User: Which surface does this antibody Fv cover on its target, a YdaS family helix-turn-helix protein from Comamonadaceae?

Target: MNLKNYLFTKDKQGRIDFAASCGTTLGHLTNVANGYRAASVELAVLIEQQSGGEVTRQELFPDRYARMWPELGLGVPVSNHIS

Starting design: VH: QVQLPESGPRLVKPSETLSLTCSVSGESVSNEYGFWTWIRQHPGKGLEWIGNIDSEGDTDYSPSLKTRLTISIDTSKNQFYLRLNSATAADTAVYYCARERQDDDDDSGDSTVLAVWGQGTTVTVSS VL: DIVMTQSPLSLPVTPGEPASISCRSSQSLDYGSVGSKLDWYLQKPGQSPQLLIYLASNRYSGVPDRFSGSGSGTYFTLKISRVEAEDVGVYYCMQLREGLSTFGQGTKVEIK

Reply: It covers the helix from Gly27 to Asn34 and the following loop, Gly35 to Arg37, reaching Lys4 and Lys12 as well. All structures and binding effects here are computed, not measured. Binder residues are marked HC or LC, for heavy or light chain, and numbered sequentially along each; unmarked residues are the target's.

User: The start is our reference. What about tyrosine in place of HC Gly109, threonine in place of LC Ser33, glutamate in place of LC Lys37 and glutamine in place of LC Glu98?

Reply: This is expected to hurt. No reliable placement emerges, but reversing the charge of LC Lys37 plausibly costs its hydrogen bond to the Asn34 backbone.

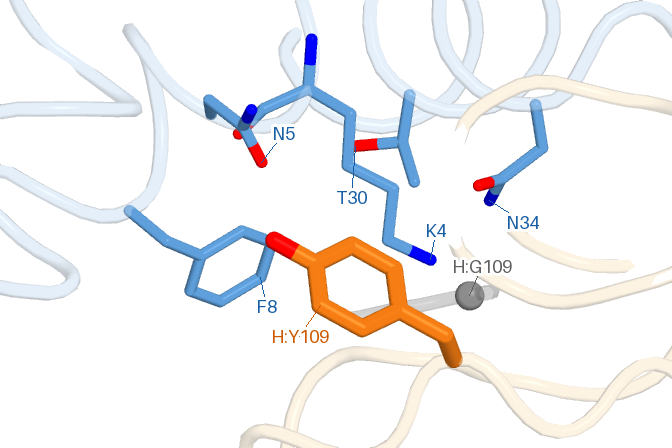
Tyrosine (orange) in place of HC Gly109 (gray), overlaid on the reference near target Lys4 and Asn34 (blue). These views use one predicted model apiece and draw its polar contacts as dashes; a bond that most other predictions lack is treated as absent in the text.

User: Histidine in place of HC Phe35, asparagine in place of LC Lys37 and glutamine in place of LC Glu98?

Reply: Computed binding goes down, and the new contacts are uncertain. HC Phe35 and LC Lys37 both lie against Tyr36, which smaller polar replacements may cover poorly.

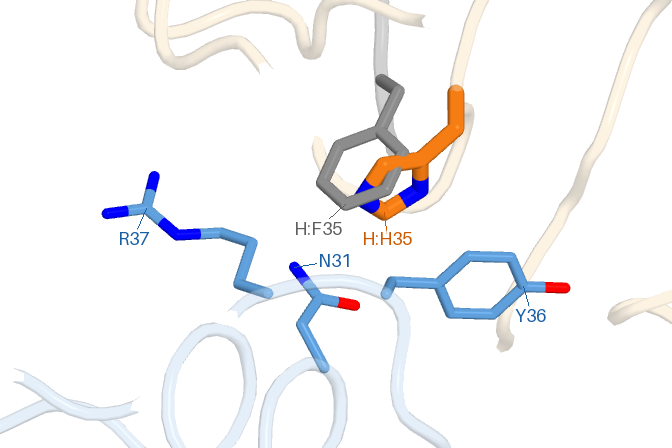
Histidine in place of HC Phe35, near Asn31, Tyr36 and Arg37.

User: Arginine in place of HC Glu32, tryptophan in place of HC Ile53 and lysine in place of HC Gly109?

Reply: These are predicted to be damaging. The complex is not dependably modelled, though added positive charge may suit this basic surface poorly.

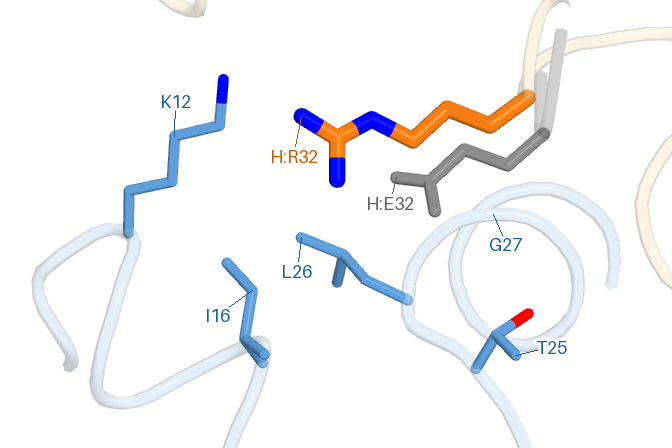
Arginine in place of HC Glu32, near Thr25 and Gly27.

User: Phenylalanine in place of LC Tyr31, glycine in place of LC Ser33 and glutamine in place of LC Glu98?

Reply: Computed binding goes up, making this the reference. LC Phe31 keeps the ring against Asn34 and Gly35. Where glutamate only grazes Gly35, LC Gln98 hydrogen-bonds to the Gly35 and Leu60 backbones and meets Ala38. Its amide can donate a hydrogen bond, a possible advantage, although it also appears in two unfavorable variants.

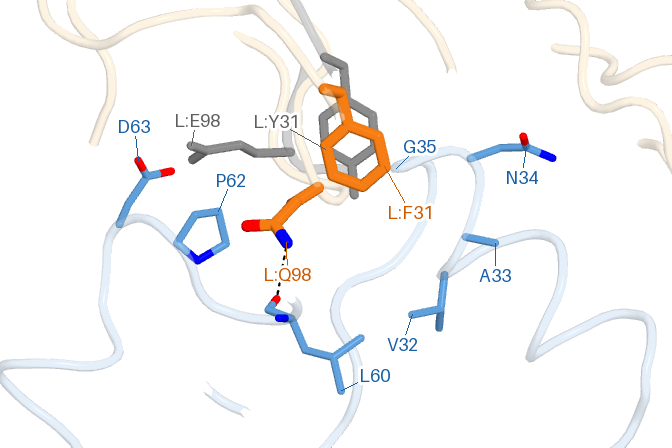
Glutamine in place of LC Glu98 and phenylalanine in place of LC Tyr31, near Gly35 and Leu60.

User: Isoleucine in place of HC Gln102, threonine in place of HC Ser111 and alanine in place of LC Val34?

Reply: The combination is predicted to be harmful. Isoleucine cannot reproduce the HC Gln102 hydrogen bond to Asn31, but without a trustworthy structure the cause stays open.

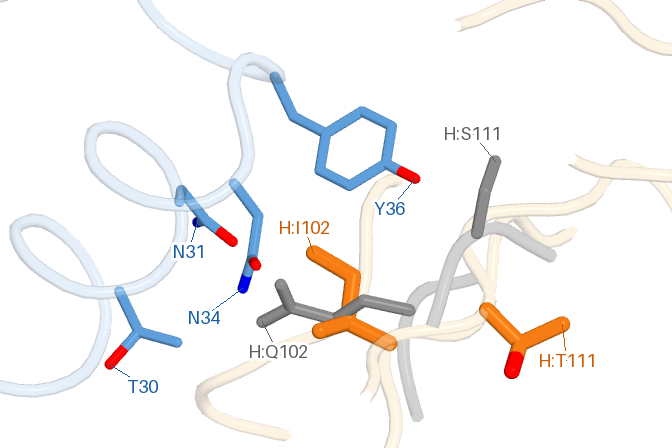
Isoleucine in place of HC Gln102 and threonine in place of HC Ser111, near Asn31 and Tyr36.

User: Tyrosine in place of HC Asp106, glutamate in place of HC Asp107 and tryptophan in place of LC Gly33?

Reply: Expect computed binding to go down. The original residues make little contact and the variant's placement is uncertain, so contacts offer no explanation.

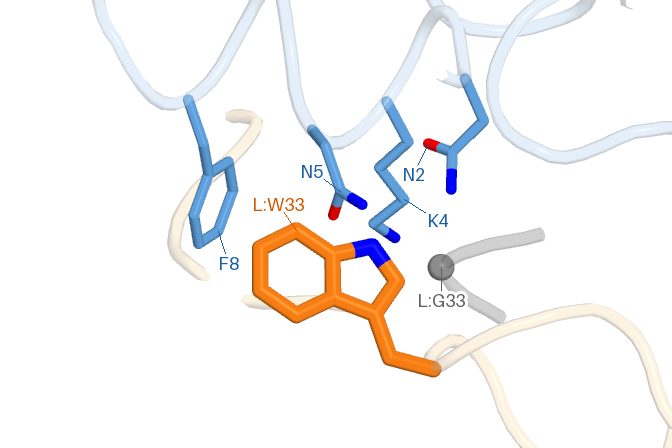
Tryptophan in place of LC Gly33, near Asn2, Lys4 and Asn5.

User: Glutamine in place of HC Glu100, valine in place of LC Arg97 and alanine in place of LC Gly99?

Reply: They are predicted to be tolerated, and the reference stays. HC Glu100's contact with Tyr36 and LC Arg97's salt bridge to Asp63 disappear, perhaps offset by gains including a bridge from HC Asp110 to Lys4.

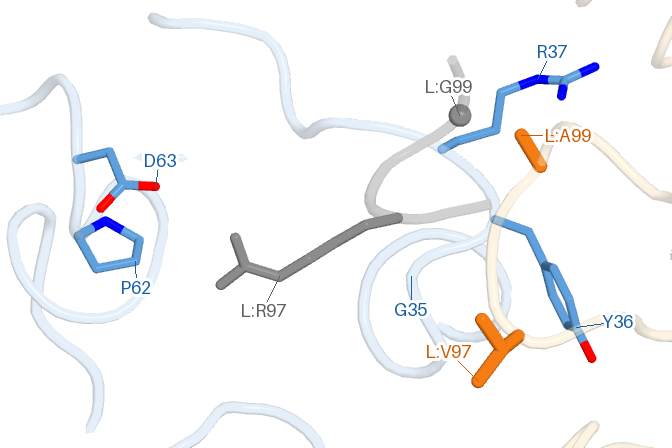
Alanine in place of LC Gly99 and valine in place of LC Arg97, near Tyr36 and Asp63.

User: Methionine in place of HC Phe35, glutamine in place of HC Asn52, tyrosine in place of HC Glu56 and serine in place of LC Gly99?

Reply: This is expected to hurt badly. No clear arrangement emerges. Ring contact with Tyr36 and hydrogen bonds to Arg37 and Thr25 are all at stake, so no single change takes the blame.

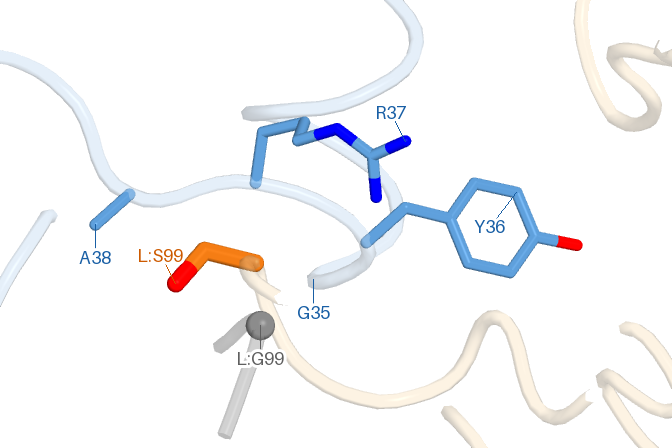
Serine in place of LC Gly99, near Tyr36 and Arg37.

User: Histidine in place of HC Phe35, leucine in place of HC Glu56 and asparagine in place of HC Ser111?

Reply: Computed binding goes down. The geometry is uncertain, but leucine cannot keep the HC Glu56 hydrogen bond to Thr25, and histidine may again replace the hydrophobic ring poorly.

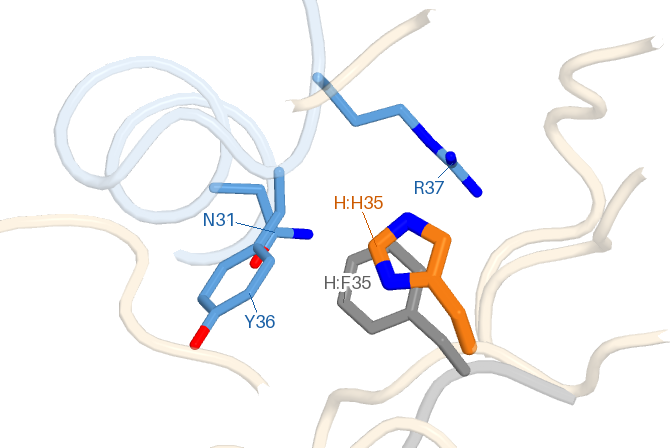
Histidine in place of HC Phe35, overlaid on the reference near Tyr36 and Arg37.

User: Methionine in place of HC Asn52, arginine in place of HC Ser108 and aspartate in place of HC Gly109?

Reply: These are predicted to be harmless, but are not kept. HC Met52 rests against Arg37 instead of hydrogen-bonding to it, while HC Arg108 reaches Phe8, possibly compensating.

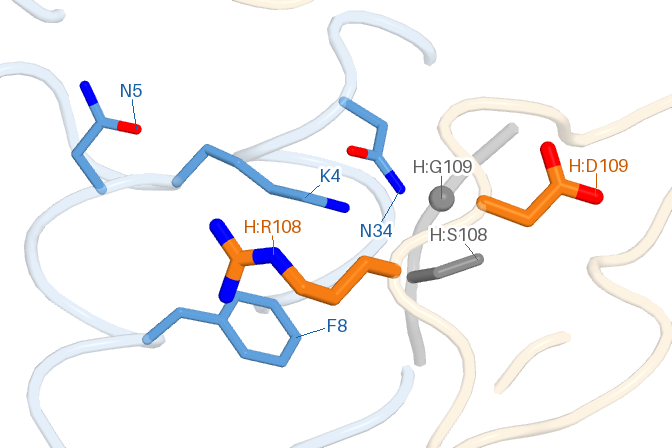
Arginine in place of HC Ser108 and aspartate in place of HC Gly109, near Lys4 and Phe8.

User: Leucine in place of HC Asn52, histidine in place of HC Ser108, isoleucine in place of LC Gly33 and tyrosine in place of LC Arg97?

Reply: Computed binding holds about level, so the reference stands. The binder shifts, giving up hydrogen bonds to Arg37 and the Asp63 salt bridge, while HC His108 engages Lys4 and Phe8.

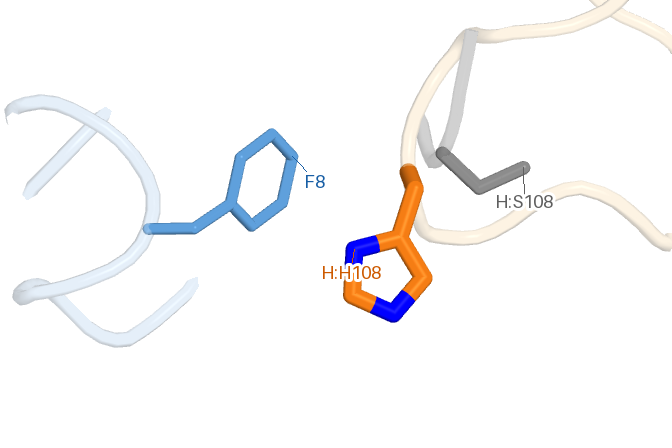
Histidine in place of HC Ser108, near Phe8.

User: Valine in place of HC Ile53, histidine in place of HC Gly109 and asparagine in place of LC Gly32?

Reply: The variant is predicted to be tolerated, without displacing the reference. HC His109 gains contact with Thr30 and Asn34, and LC Asn32 with Asn2, but LC Gln98 loses its bond to Leu60.

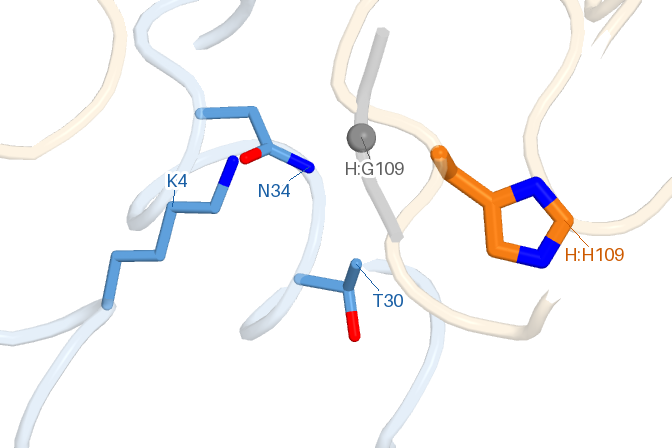
Histidine in place of HC Gly109, near Thr30 and Asn34.

User: Tyrosine in place of HC Glu100, isoleucine in place of HC Gln102, glutamine in place of HC Asp107 and threonine in place of HC Ser111?

Reply: This is expected to help greatly and becomes the reference. HC Tyr100 adds a hydrogen bond to Tyr36 while still lying against it. HC Ile102 trades the Asn31 hydrogen bond for broad contact with Thr30, Asn31, Asn34 and Tyr36. HC Thr111 bonds to Lys4 and Asn34, where serine only brushes Tyr36. Those last two changes also occur in an unfavorable variant, so context seems to matter, perhaps through the new ring.

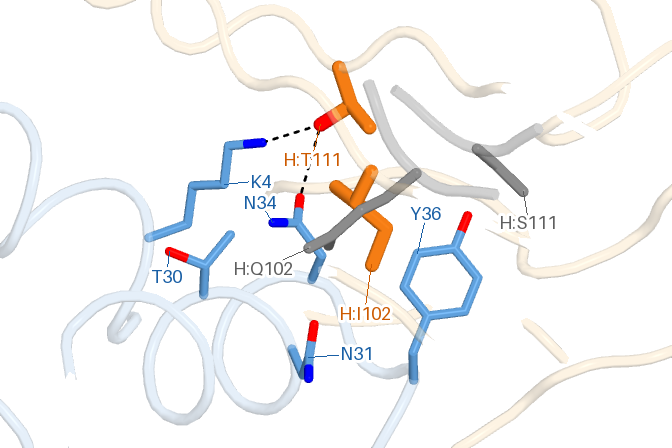
Isoleucine in place of HC Gln102 and threonine in place of HC Ser111, near Lys4, Asn34 and Tyr36.

User: Lysine in place of HC Tyr33, methionine in place of HC Phe35 and glutamate in place of HC Asp60?

Reply: Computed binding goes down sharply. HC Met35 still meets Tyr36, but HC Lys33 abandons the ring's contacts with Gly27 and Thr30. HC Glu60 loses the Arg37 salt bridge, suggesting that length matters alongside charge.

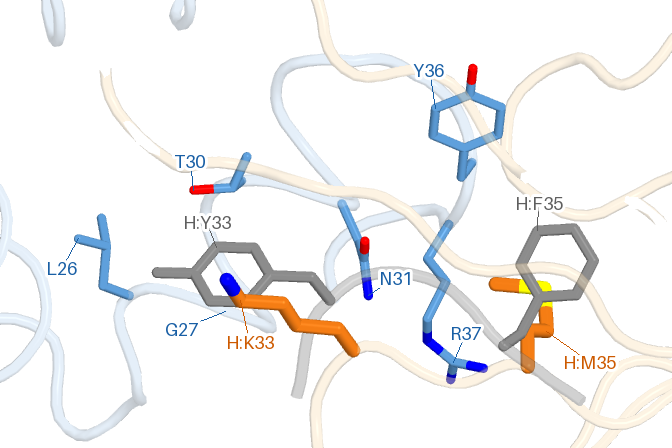
Lysine in place of HC Tyr33 and methionine in place of HC Phe35, near Gly27 and Tyr36.

User: Isoleucine in place of HC Tyr33, isoleucine in place of HC Asp105 and phenylalanine in place of LC Val34?

Reply: These are predicted to be very damaging. Without a credible complex, losing the ring over Gly27 and crowding Asn34 are only possible explanations.

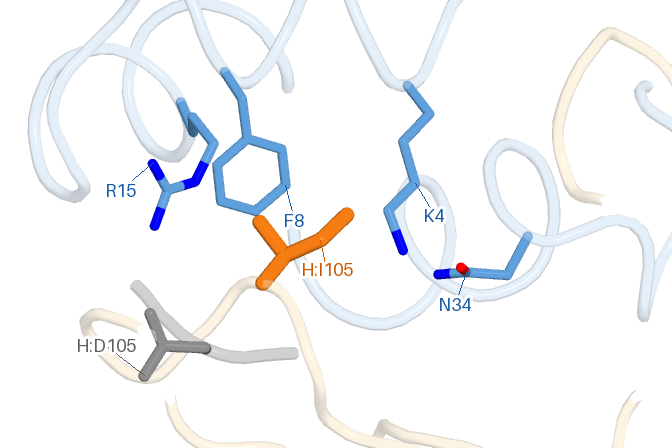
Isoleucine in place of HC Asp105, overlaid on the reference near Phe8 and Arg15.

User: Phenylalanine in place of HC Tyr33, arginine in place of HC Gly34 and threonine in place of HC Ile102?

Reply: That is predicted to be harmful. HC Phe33 touches Leu26 instead of Thr30, and HC Arg34 loses glycine's backbone bond to Asn31. HC Thr102 bonds to Asn31 but leaves Asn34 and Tyr36, apparently a poor trade.

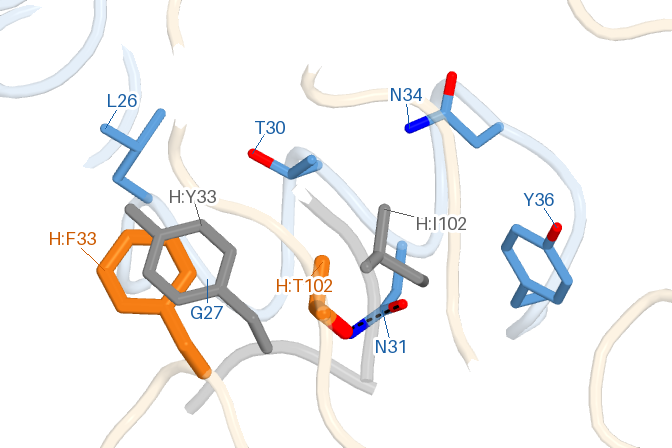
Threonine in place of HC Ile102 and phenylalanine in place of HC Tyr33, near Gly27, Thr30 and Asn31.

User: Glutamate in place of LC Val34, phenylalanine in place of LC Leu55 and glutamate in place of LC Gly99?

Reply: They are expected to hurt severely. LC Glu34 gains a salt bridge to Lys4, but LC Glu99 loses glycine's backbone bond to Tyr36, and HC hydrogen bonds to Lys4, Asn31 and Asn34 disappear. A new charge pair seemingly cannot repay those losses.

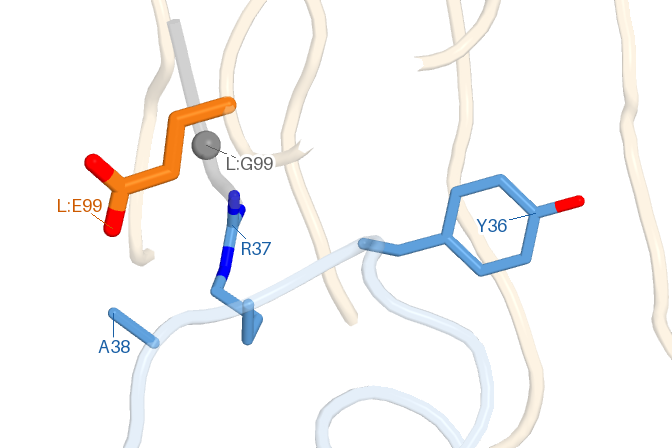
Glutamate in place of LC Gly99, near Tyr36, Arg37 and Ala38.

User: Aspartate in place of HC Glu32, alanine in place of LC Gly32 and alanine in place of LC Val34?

Reply: This is predicted to be advantageous and becomes the reference. HC Asp32 keeps the bonds to Thr25 and Asn31 with a shorter, less flexible side chain. LC Ala32 settles against Asn2, while LC Ala34 keeps Asn34 but releases Lys4. The fit may be closer, though no change is isolated.

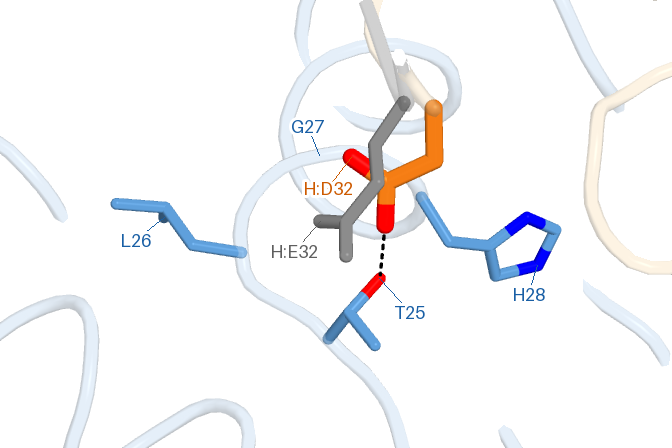
Aspartate in place of HC Glu32, near Thr25 and Gly27.

User: Which design is best overall, and what does this target want?

Reply: That last variant, with predicted binding far above the start: VH: QVQLPESGPRLVKPSETLSLTCSVSGESVSNDYGFWTWIRQHPGKGLEWIGNIDSEGDTDYSPSLKTRLTISIDTSKNQFYLRLNSATAADTAVYYCARYRIDDDDQSGDTTVLAVWGQGTTVTVSS VL: DIVMTQSPLSLPVTPGEPASISCRSSQSLDFAGAGSKLDWYLQKPGQSPQLLIYLASNRYSGVPDRFSGSGSGTYFTLKISRVEAEDVGVYYCMQLRQGLSTFGQGTKVEIK

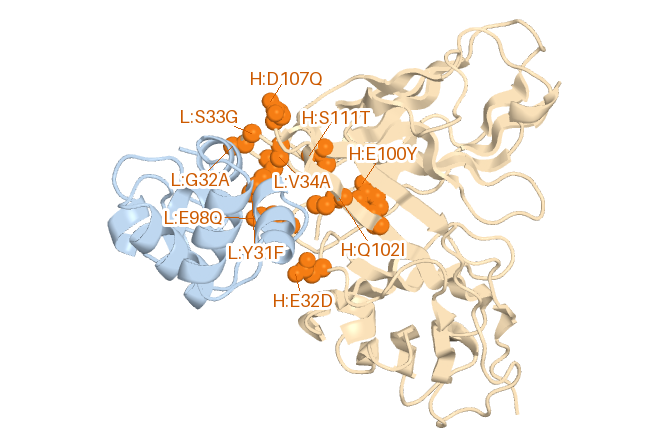
The final complex, with the target pale blue, the binder pale orange and changed side chains as orange spheres.

The predictions favor surrounding Tyr36 with aromatic and aliphatic side chains, namely HC Phe35, HC Tyr100, HC Ile102 and LC Leu96. Further rings, HC Tyr33 and LC Phe31, cover Gly27 and Gly35, where the target has no side chain in the way.

They favor short acids opposite basic residues: HC Asp54 and HC Asp60 at Arg37, HC Asp104 at Lys4, and HC Asp106 at Lys12 and Arg15. Hydrogen bonds come from polar HC Asp32, HC Thr111, LC Lys37 and LC Gln98, and from the backbones of HC Gly34 and LC Gly99.

They disfavor variants that remove the HC Tyr33 ring, replace HC Phe35 or LC Lys37, or put long charged side chains at those two glycines. Because changes always come in groups, these preferences remain inferences.